# Shaping a minibinder for YbeY

Our target is endoribonuclease YbeY from Rhodopseudomonas palustris: MSQPRPGHRPDCNGADPDSNFASMTHSARPFTEVVIEADCWQAEASAEATVLRAIETAADAVDADTGGAELAVMLTDDDHIRQLNASFRGKDKPTNVLSFPAAQPEVQPDGAPRMLGDIAIAYQTVRREADDEGKPFDHHLSHLAVHGFLHLVGYDHETEEEAEEMEDAERAILARLGIPDPYAGQDRVS

Our starting design is an 87-residue minibinder: MSIPEKMMRALKEILYSEEDVERALRAARRTASASELIDYLLEEFGGRSEEGRRLLEEIKREVEEEMSPSEQGRVHRWFQYMAEALR

Modelled complex:
């Protein structure tokens, strides 16, 4: 739950206190719906909270205006994400997370939220990659949630420059969460 | 066959050109619900394929009879995502 900051402020329900304070000054946070679509996620009781905190921290850090917007994160499994990936056959890129940015609607019904899009994350892949790299599950889940969110707000990694910008943003956001740089060992590829 | 698989197969059965895909994408932006989008797809393209029509009608039934409002919103967005993948 939210923790108050000095000065006995009343409430900004459902978010950590630091992010709520930033939202009151900039109103930047989206509403994130986390949907559990596979029973295997029962093994990680804090998964929803982990995703919400990661997205809120990312939203506070980017320039994009996400206040009043929504997104959905589907916590799913390898079979379902493989079906989604197969459906997009022309983009045969391996990924542990899929991001689906929503189009800007031409007609906005009164009261309808502005949708940023959807993110899908597969349990078995997160578990396996976290174990293989010796990192806590919640650190890796946070990274994938941040990565997916940055795609929804316009980051990409099609070029070397784009990849560097996105990775820099990821490092900065994860540092705010107390998570070590996920790319620290990657220069050995060359 | 899962809902995403039905959706992609239906779109492949009815969308034949870049222009068709762009018309479907415009429809996604101009409709407020999955049912409204499916009705557009059936009206504009449903005559092209008996299987495409059948799949769209099956998805529409599931949307209207089996899904919460949140799930229905997601189906509306998924059609857009899949049409973009067909570009």
């Amino acid at each position: 739950m939210s923790q108050p900051r000095p000065g006995h402020r009343p409430d900004c329900n459902g978010a950590d206190p630091d992010s709520n304070f930033a939202s009151m000054t900039h109103s930047a946070r989206p509403f994130t719906e986390v949907v559990i679509e596979a029973d295997c996620w029962q093994a990680e009781a804090s998964a929803e909270a982990t995703v919400l905190r990661a997205i809120e921290t990312a939203a506070d850090a980017v320039d994009a205006d996400t206040g009043g917007a929504e997104l959905a994160v589907m916590l799913t499994d390898d079979d379902h994400i493989r079906q989604l990936n197969a459906s997009f056959r022309g983009k045969d890129k391996p990924t542990n997370v899929l991001s689906f940015p929503a189009a800007q609607p031409e007609v906005q019904p009164d009261g309808a939220p502005r949708m940023l899009g959807d993110i899908a994350i597969a349990y078995q892949t997160v578990r396996r990659e976290a174990d293989d790299e010796g990192k806590p599950f919640d650190h890796h889940l946070s990274h994938l949630a941040v990565h997916g969110f940055l795609h929804l707000v316009g980051y990409d990694h099609e070029t070397e420059e784009e990849a560097e910008e996105m990775e820099d943003a990821e490092r900065a956001i994860l540092a705010r969460l107390g998570i070590p740089d996920p790319y620290a060992g990657q220069d050995r590829v060359s | 066959m899962s809902i995403p698989e039905k959706m992609m197969r239906a779109l492949k059965e009815i969308l034949y050109s870049e222009e068709d895909v762009e018309r479907a994408l415009r429809a996604a932006r101009r409709t407020a619900s999955a049912s409204e989008l499916i009705d557009y797809l059936l009206e504009e393209f449903g005559g092209r394929s008996e299987e495409g029509r059948r799949l769209l009608e099956e998805i529409k039934r599931e949307v209207e009879e089996e899904m919460s409002p949140s799930e229905q919103g997601r189906v509306h967005r998924w059609f857009q995502y899949m049409a973009e993948a067909l570009r």

The site on the target spans strands (Glu33, Val35, Met74, Phe100, Asp118), a helix (Gln83, Leu84, Ser87, Phe88) and loops (Glu37, Ala102 to Glu106, Met115). The binder meets it mainly with helix 5, assisted by helices 1 and 2.

All structures and outcomes here are computed, and none has been tested experimentally. Each mutant is built on the template, our best design so far, and compared with it.

## 1. Arg77Ala

How does Arg77Ala change binding? It sharply erodes predicted binding. Arg77, on helix 5, lies against target Met115 and forms a salt bridge with target Asp118. Alanine has neither the reach nor the charge, which may be why no reliable complex emerges.

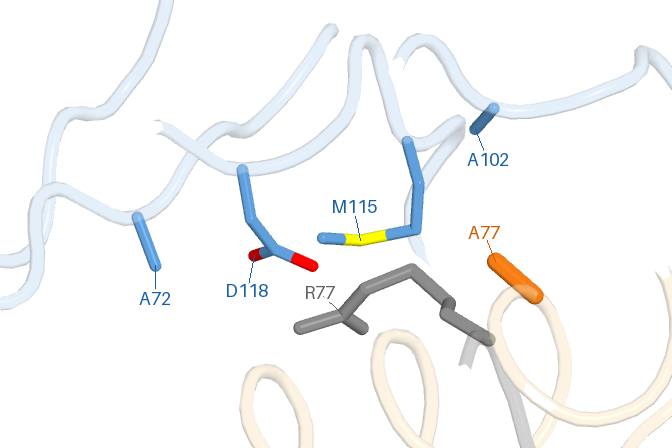
Arg77Ala, with the old side chain gray, the new one orange, and target Ala72, Ala102, Met115 and Asp118 blue. The close-ups each come from a single predicted structure, whose polar contacts are dashed; a bond that most other predictions lack is treated as absent in the text.

## 2. Arg30Tyr

Is there any benefit from Arg30Tyr? None, it is a predicted liability. This helix 2 position trades a salt bridge with target Glu106 for contact with target Pro109, and binder Arg29 loses its own bridge to Glu106. The ring apparently cannot repay the lost charge pairing.

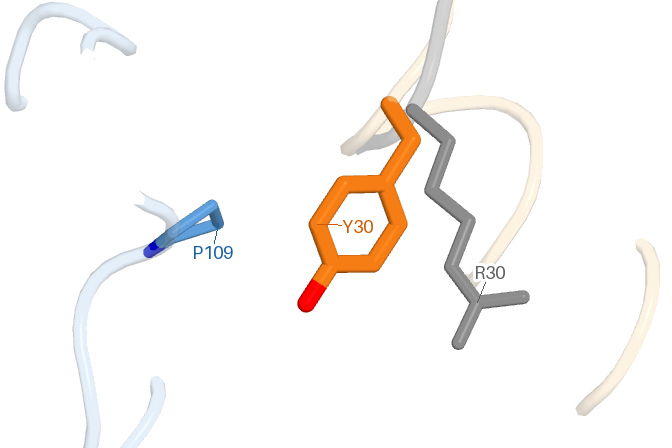
Arg30Tyr beside target Pro109, with the old binder overlaid on the new pose.

## 3. Tyr81Lys

Suppose we introduce Tyr81Lys: what happens? Predicted binding hardly changes. Tyr81, on helix 5, nestles among target Phe88, Phe100 and Ala102, hydrogen bonding to Asp118 and the Phe100 backbone. Lysine still touches Phe88 and bonds to the target's Pro101 backbone, while binder Arg74 gains a salt bridge to Asp118. These replacements may offset the losses.

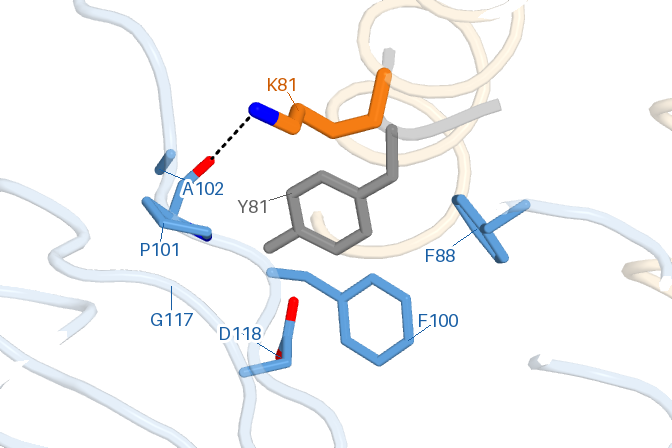
Tyr81Lys among target Phe88, Phe100, Pro101, Ala102 and Asp118.

## 4. Ser2Asn, Arg74Val, Trp78Arg, Gln80Met

How do these four mutations change binding? Predicted binding collapses, leaving no dependable pose. In the template, Ser2 hydrogen bonds to target Gln83, Arg74 pairs with target Glu37, Trp78 rests on target Met74, and Gln80 bonds to the target's Ala103 backbone. Putting a charge against that methionine could be costly, but we cannot separate the effects.

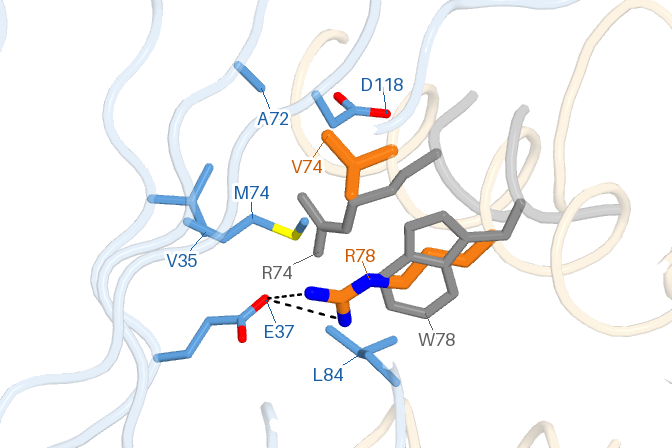
Trp78Arg and Arg74Val near target Glu37, Met74, Leu84 and Asp118.

## 5. Tyr81Phe

Does Tyr81Phe bring any benefit? No, it is a large predicted liability, and the binder cannot be placed reliably. We remove only the hydroxyl, which bonds to the target's Asp118 and Phe100 backbone. Since lysine is tolerated here, a hydrogen-bonding tip may matter more than the ring.

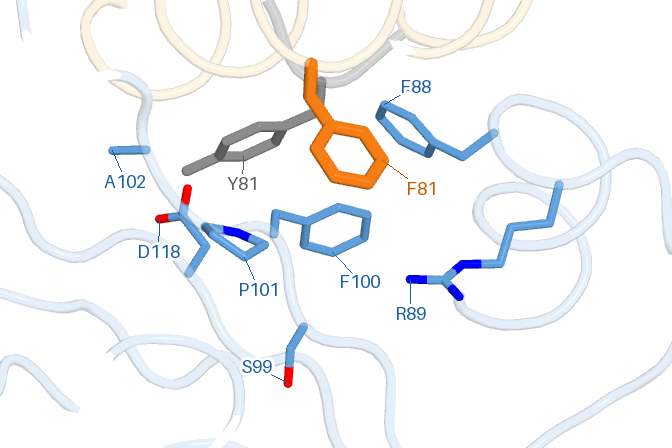
Tyr81Phe with target Phe88, Phe100, Ala102 and Asp118.

## 6. Ala85Arg

Suppose we make Ala85Arg: what follows? Binding is expected to weaken. Ala85, on helix 5, only grazes target Phe88. Arginine reaches target Phe88 and Arg89 and bonds to the backbone of Ser87 and Phe88. However, binder Tyr81 loses its hydrogen bonds, which plausibly outweighs those gains.

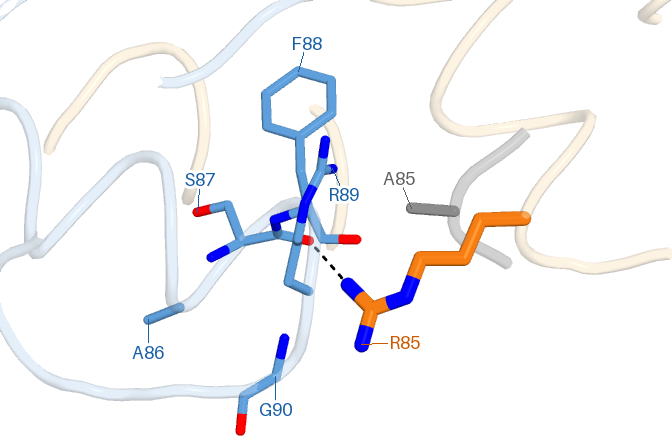
Ala85Arg beside target Ser87, Phe88 and Arg89.

## 7. Trp78Phe

What does Trp78Phe do to binding? It boosts predicted binding. Tryptophan at this helix 5 position contacts target Met74, whereas phenylalanine also reaches Leu84, Phe88, Phe100 and Asp118. The smaller ring seems to settle better into this largely hydrophobic hollow. This mutant becomes the template.

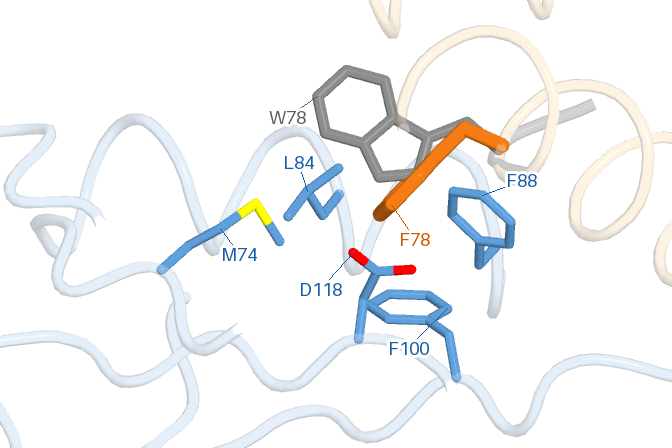
Trp78Phe among target Met74, Leu84, Phe88, Phe100 and Asp118.

## 8. Arg74Lys

Do we gain anything from Arg74Lys? No, predicted binding falls. In this template, binder Arg74 leans on target Met74. Lysine keeps that contact and adds a salt bridge to target Glu37, but binder Ser2, Pro4 and Met8 lose their hold on the target helix. That distant loss may explain the cost.

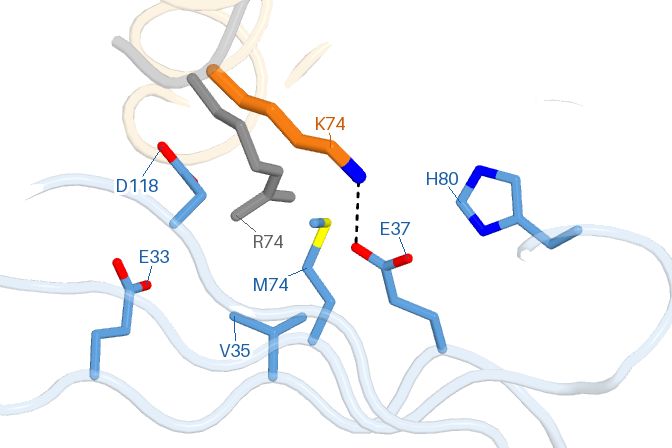
Arg74Lys near target Val35, Glu37 and Met74.

## 9. Glu5Ile, Ala32Met, Arg74Leu, Arg77Thr

Suppose these four arrive together: what happens? Modelled binding weakens greatly, with no trustworthy pose. In the template, Glu5 touches target Gln83, Ala32 brushes target Pro109, and Arg74 meets target Met74. Threonine cannot reproduce Arg77's salt bridge to target Asp118, which recalls Arg77Ala, though the other mutations may contribute.

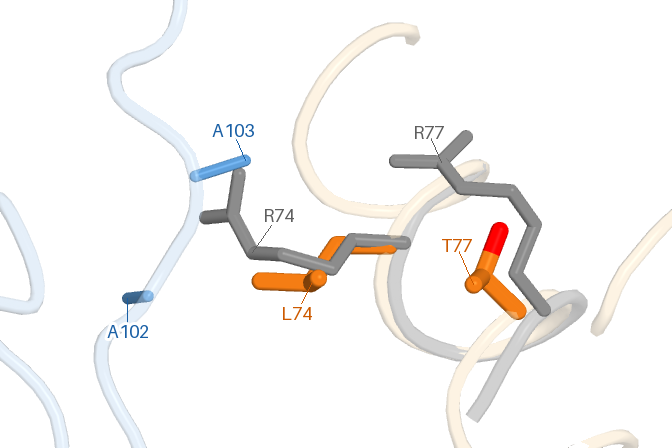
Arg74Leu and Arg77Thr with target Ala102 and Ala103, the old binder overlaid on the new pose.

## 10. Arg74Ser, Phe78Ile, Tyr81Gln, Met82Thr

How does this helix 5 set change binding? It severely erodes predicted binding, and no convincing complex forms. The original side chains together cover target Met74, Leu84, Phe88 and Phe100. Every replacement is smaller, so this surface is probably left poorly filled.

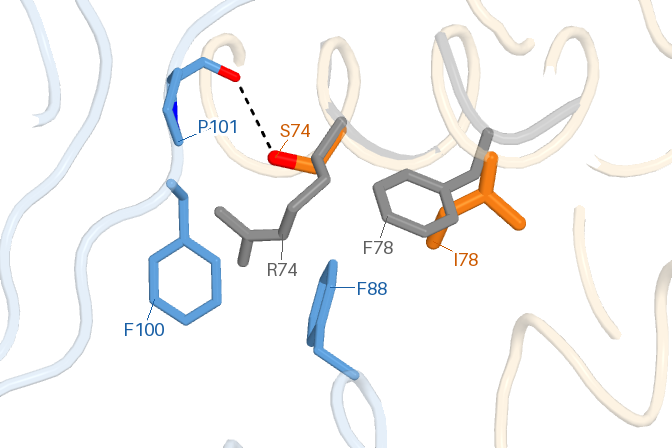
Arg74Ser and Phe78Ile with target Phe88, Phe100 and Pro101, the old binder overlaid on the new pose.

## 11. Ile3Leu, Arg29Leu, Ser70Met, Arg74Lys

Is there any benefit from this combination? Yes, a predicted benefit. Position 29 exchanges its salt bridge with target Glu106 for packing against target Ala103, and binder Arg30 loses its bridge too. Position 70 swaps a hydrogen bond to target Glu33 for contact with target Val35. Lys74 adds a salt bridge to target Glu37, while position 3 makes no lasting contact.

Arg74Lys alone is unfavorable, so the new nonpolar contacts may be what helps, although neither is tested separately. All four mutations enter the template.

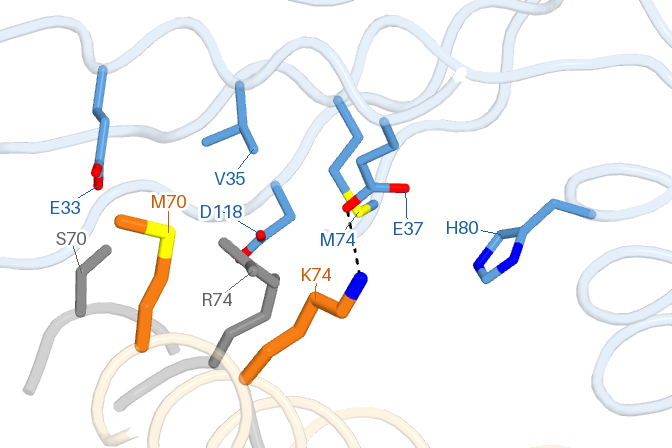
Arg74Lys and Ser70Met near target Glu33, Val35, Glu37 and Met74.

## 12. Gln80Gly

Suppose we introduce Gln80Gly: how does binding respond? It is predicted to improve. Gln80, on helix 5, now only skims target Ala102 and Ala103, and glycine makes no stable contact. The contacts do not explain this gain. Gly80 joins the template.

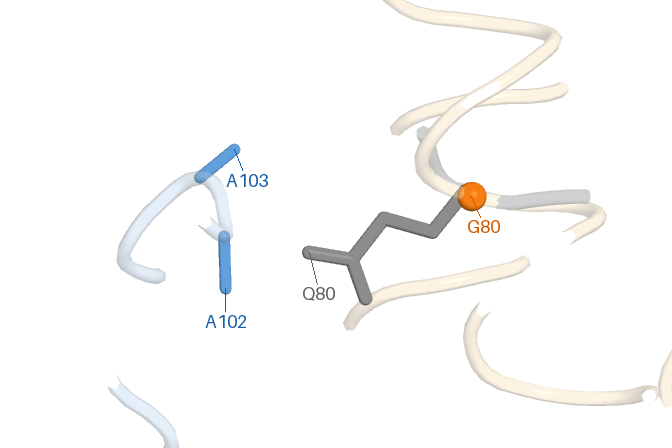
Gln80Gly beside target Ala102 and Ala103.

## 13. Pro4Tyr, Leu29Arg, Lys60Leu, Met82Leu

What do these four do to binding? Predicted binding drops steeply. Tyr4 keeps target Leu84 and adds His80, while position 29 shifts from target Ala103 and Pro105 to Pro105 and Glu106. Leu82 still meets target Phe88, and position 60 stays off the interface. Binder Tyr81 loses contact with target Pro101 and Ala102, suggesting that helix 5 sits less snugly.

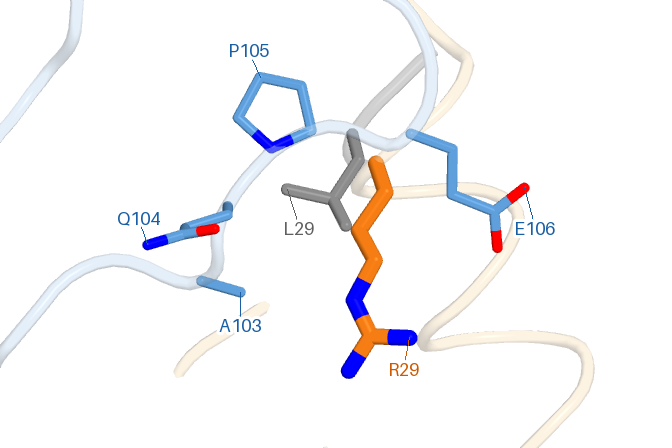
Leu29Arg along target Ala103, Gln104, Pro105 and Glu106.

## 14. Met70Phe, Glu71Gln, Lys74Arg, Phe78Trp

Does this set offer any benefit? None, it carries a heavy predicted cost. Phe70 touches target Glu33 as well as Val35, Arg74 keeps lysine's partners, and position 71 remains unengaged. Trp78 retains target Leu84 and Phe88 but loses Met74, Phe100 and Asp118. Given mutant 7, the bulkier ring is our likeliest suspect.

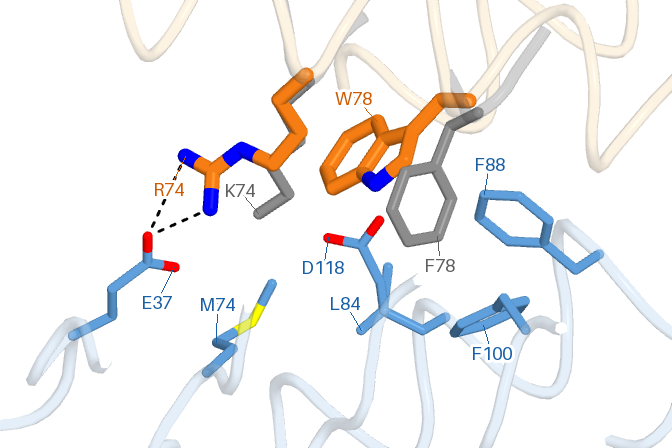
Phe78Trp and Lys74Arg among target Glu37, Met74, Leu84, Phe88 and Phe100.

## 15. Pro4Thr

Suppose we make Pro4Thr: what happens? Binding is expected to weaken slightly. Pro4, on helix 1, sits against target Leu84, whereas threonine only brushes Gln83, Leu84 and Ser87. Binder Tyr81 gains a hydrogen bond to the target's Phe100 backbone but loses packing with Pro101 and Gly117. Proline's compact, nonpolar ring may suit the leucine better.

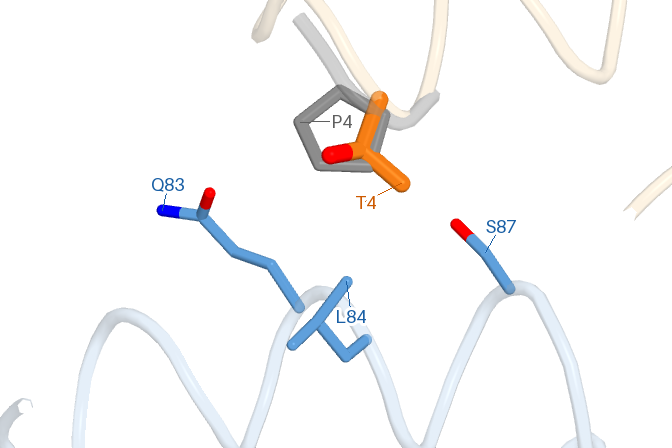
Pro4Thr beside target Gln83, Leu84 and Ser87.

## 16. Pro4Tyr, Lys12Arg, Leu29Arg, Met82Leu

How does this combination change binding? It greatly erodes predicted binding. Tyr4 and Leu82 keep target Leu84 and Phe88, respectively, and position 12 has no regular partner. Arg29 gives up target Pro105 for a backbone hydrogen bond and salt bridge with target Glu106, which binder Arg30 also pairs with. Yet binder Tyr81 again loses target Pro101 and Ala102. The mutations shared with mutant 13 are probably responsible, though we cannot say which.

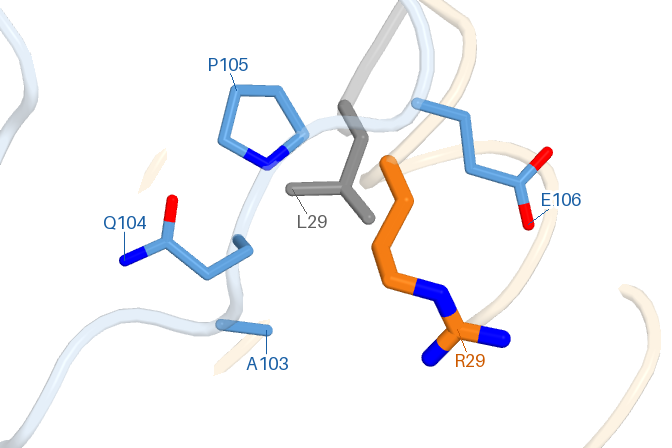
Leu29Arg with target Ala103, Gln104, Pro105 and Glu106.

## What does YbeY want from a binder?

Our best design is mutant 12, carrying Ile3Leu, Arg29Leu, Ser70Met, Arg74Lys, Trp78Phe and Gln80Gly. Its interface is modelled with confidence, and it is predicted to bind far better than the start.

Its sequence is: MSLPEKMMRALKEILYSEEDVERALRAALRTASASELIDYLLEEFGGRSEEGRRLLEEIKREVEEEMSPMEQGKVHRFFGYMAEALR

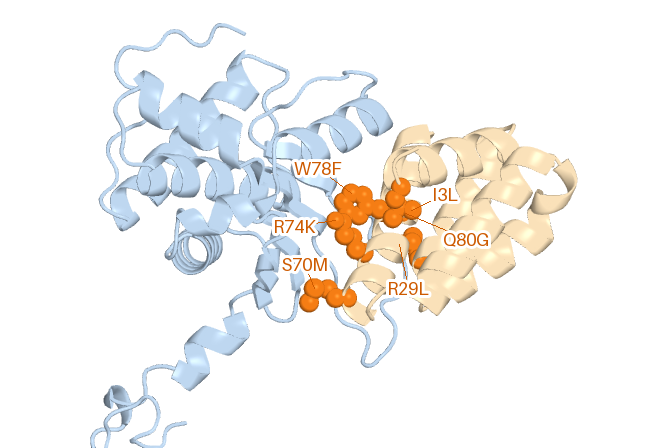
The final complex, with the target pale blue, the binder pale orange, and side chains that differ from the start as orange spheres.

The predictions favor an interface carried by binder helix 5. They prefer arginine at 77 to pair with target Asp118, and phenylalanine at 78 to fit among target Met74, Leu84, Phe88 and Phe100. At 81 they favor a long side chain that both packs and donates a hydrogen bond, as tyrosine or lysine does. Binder Met82 and Ala85 complete the cover over target Phe88.

Around this core, they mildly prefer binder Pro4 against target Leu84. Binder Leu29, Met70 and Lys74 are favored as a group, meeting the target's Ala103 loop, Val35 and Glu37, respectively.

They discourage shortening binder Arg77, tryptophan at 78, phenylalanine at 81, arginine at 85 and tyrosine at 30. Extra polar contacts at the rim seem a poor trade when binder Tyr81 loses its own.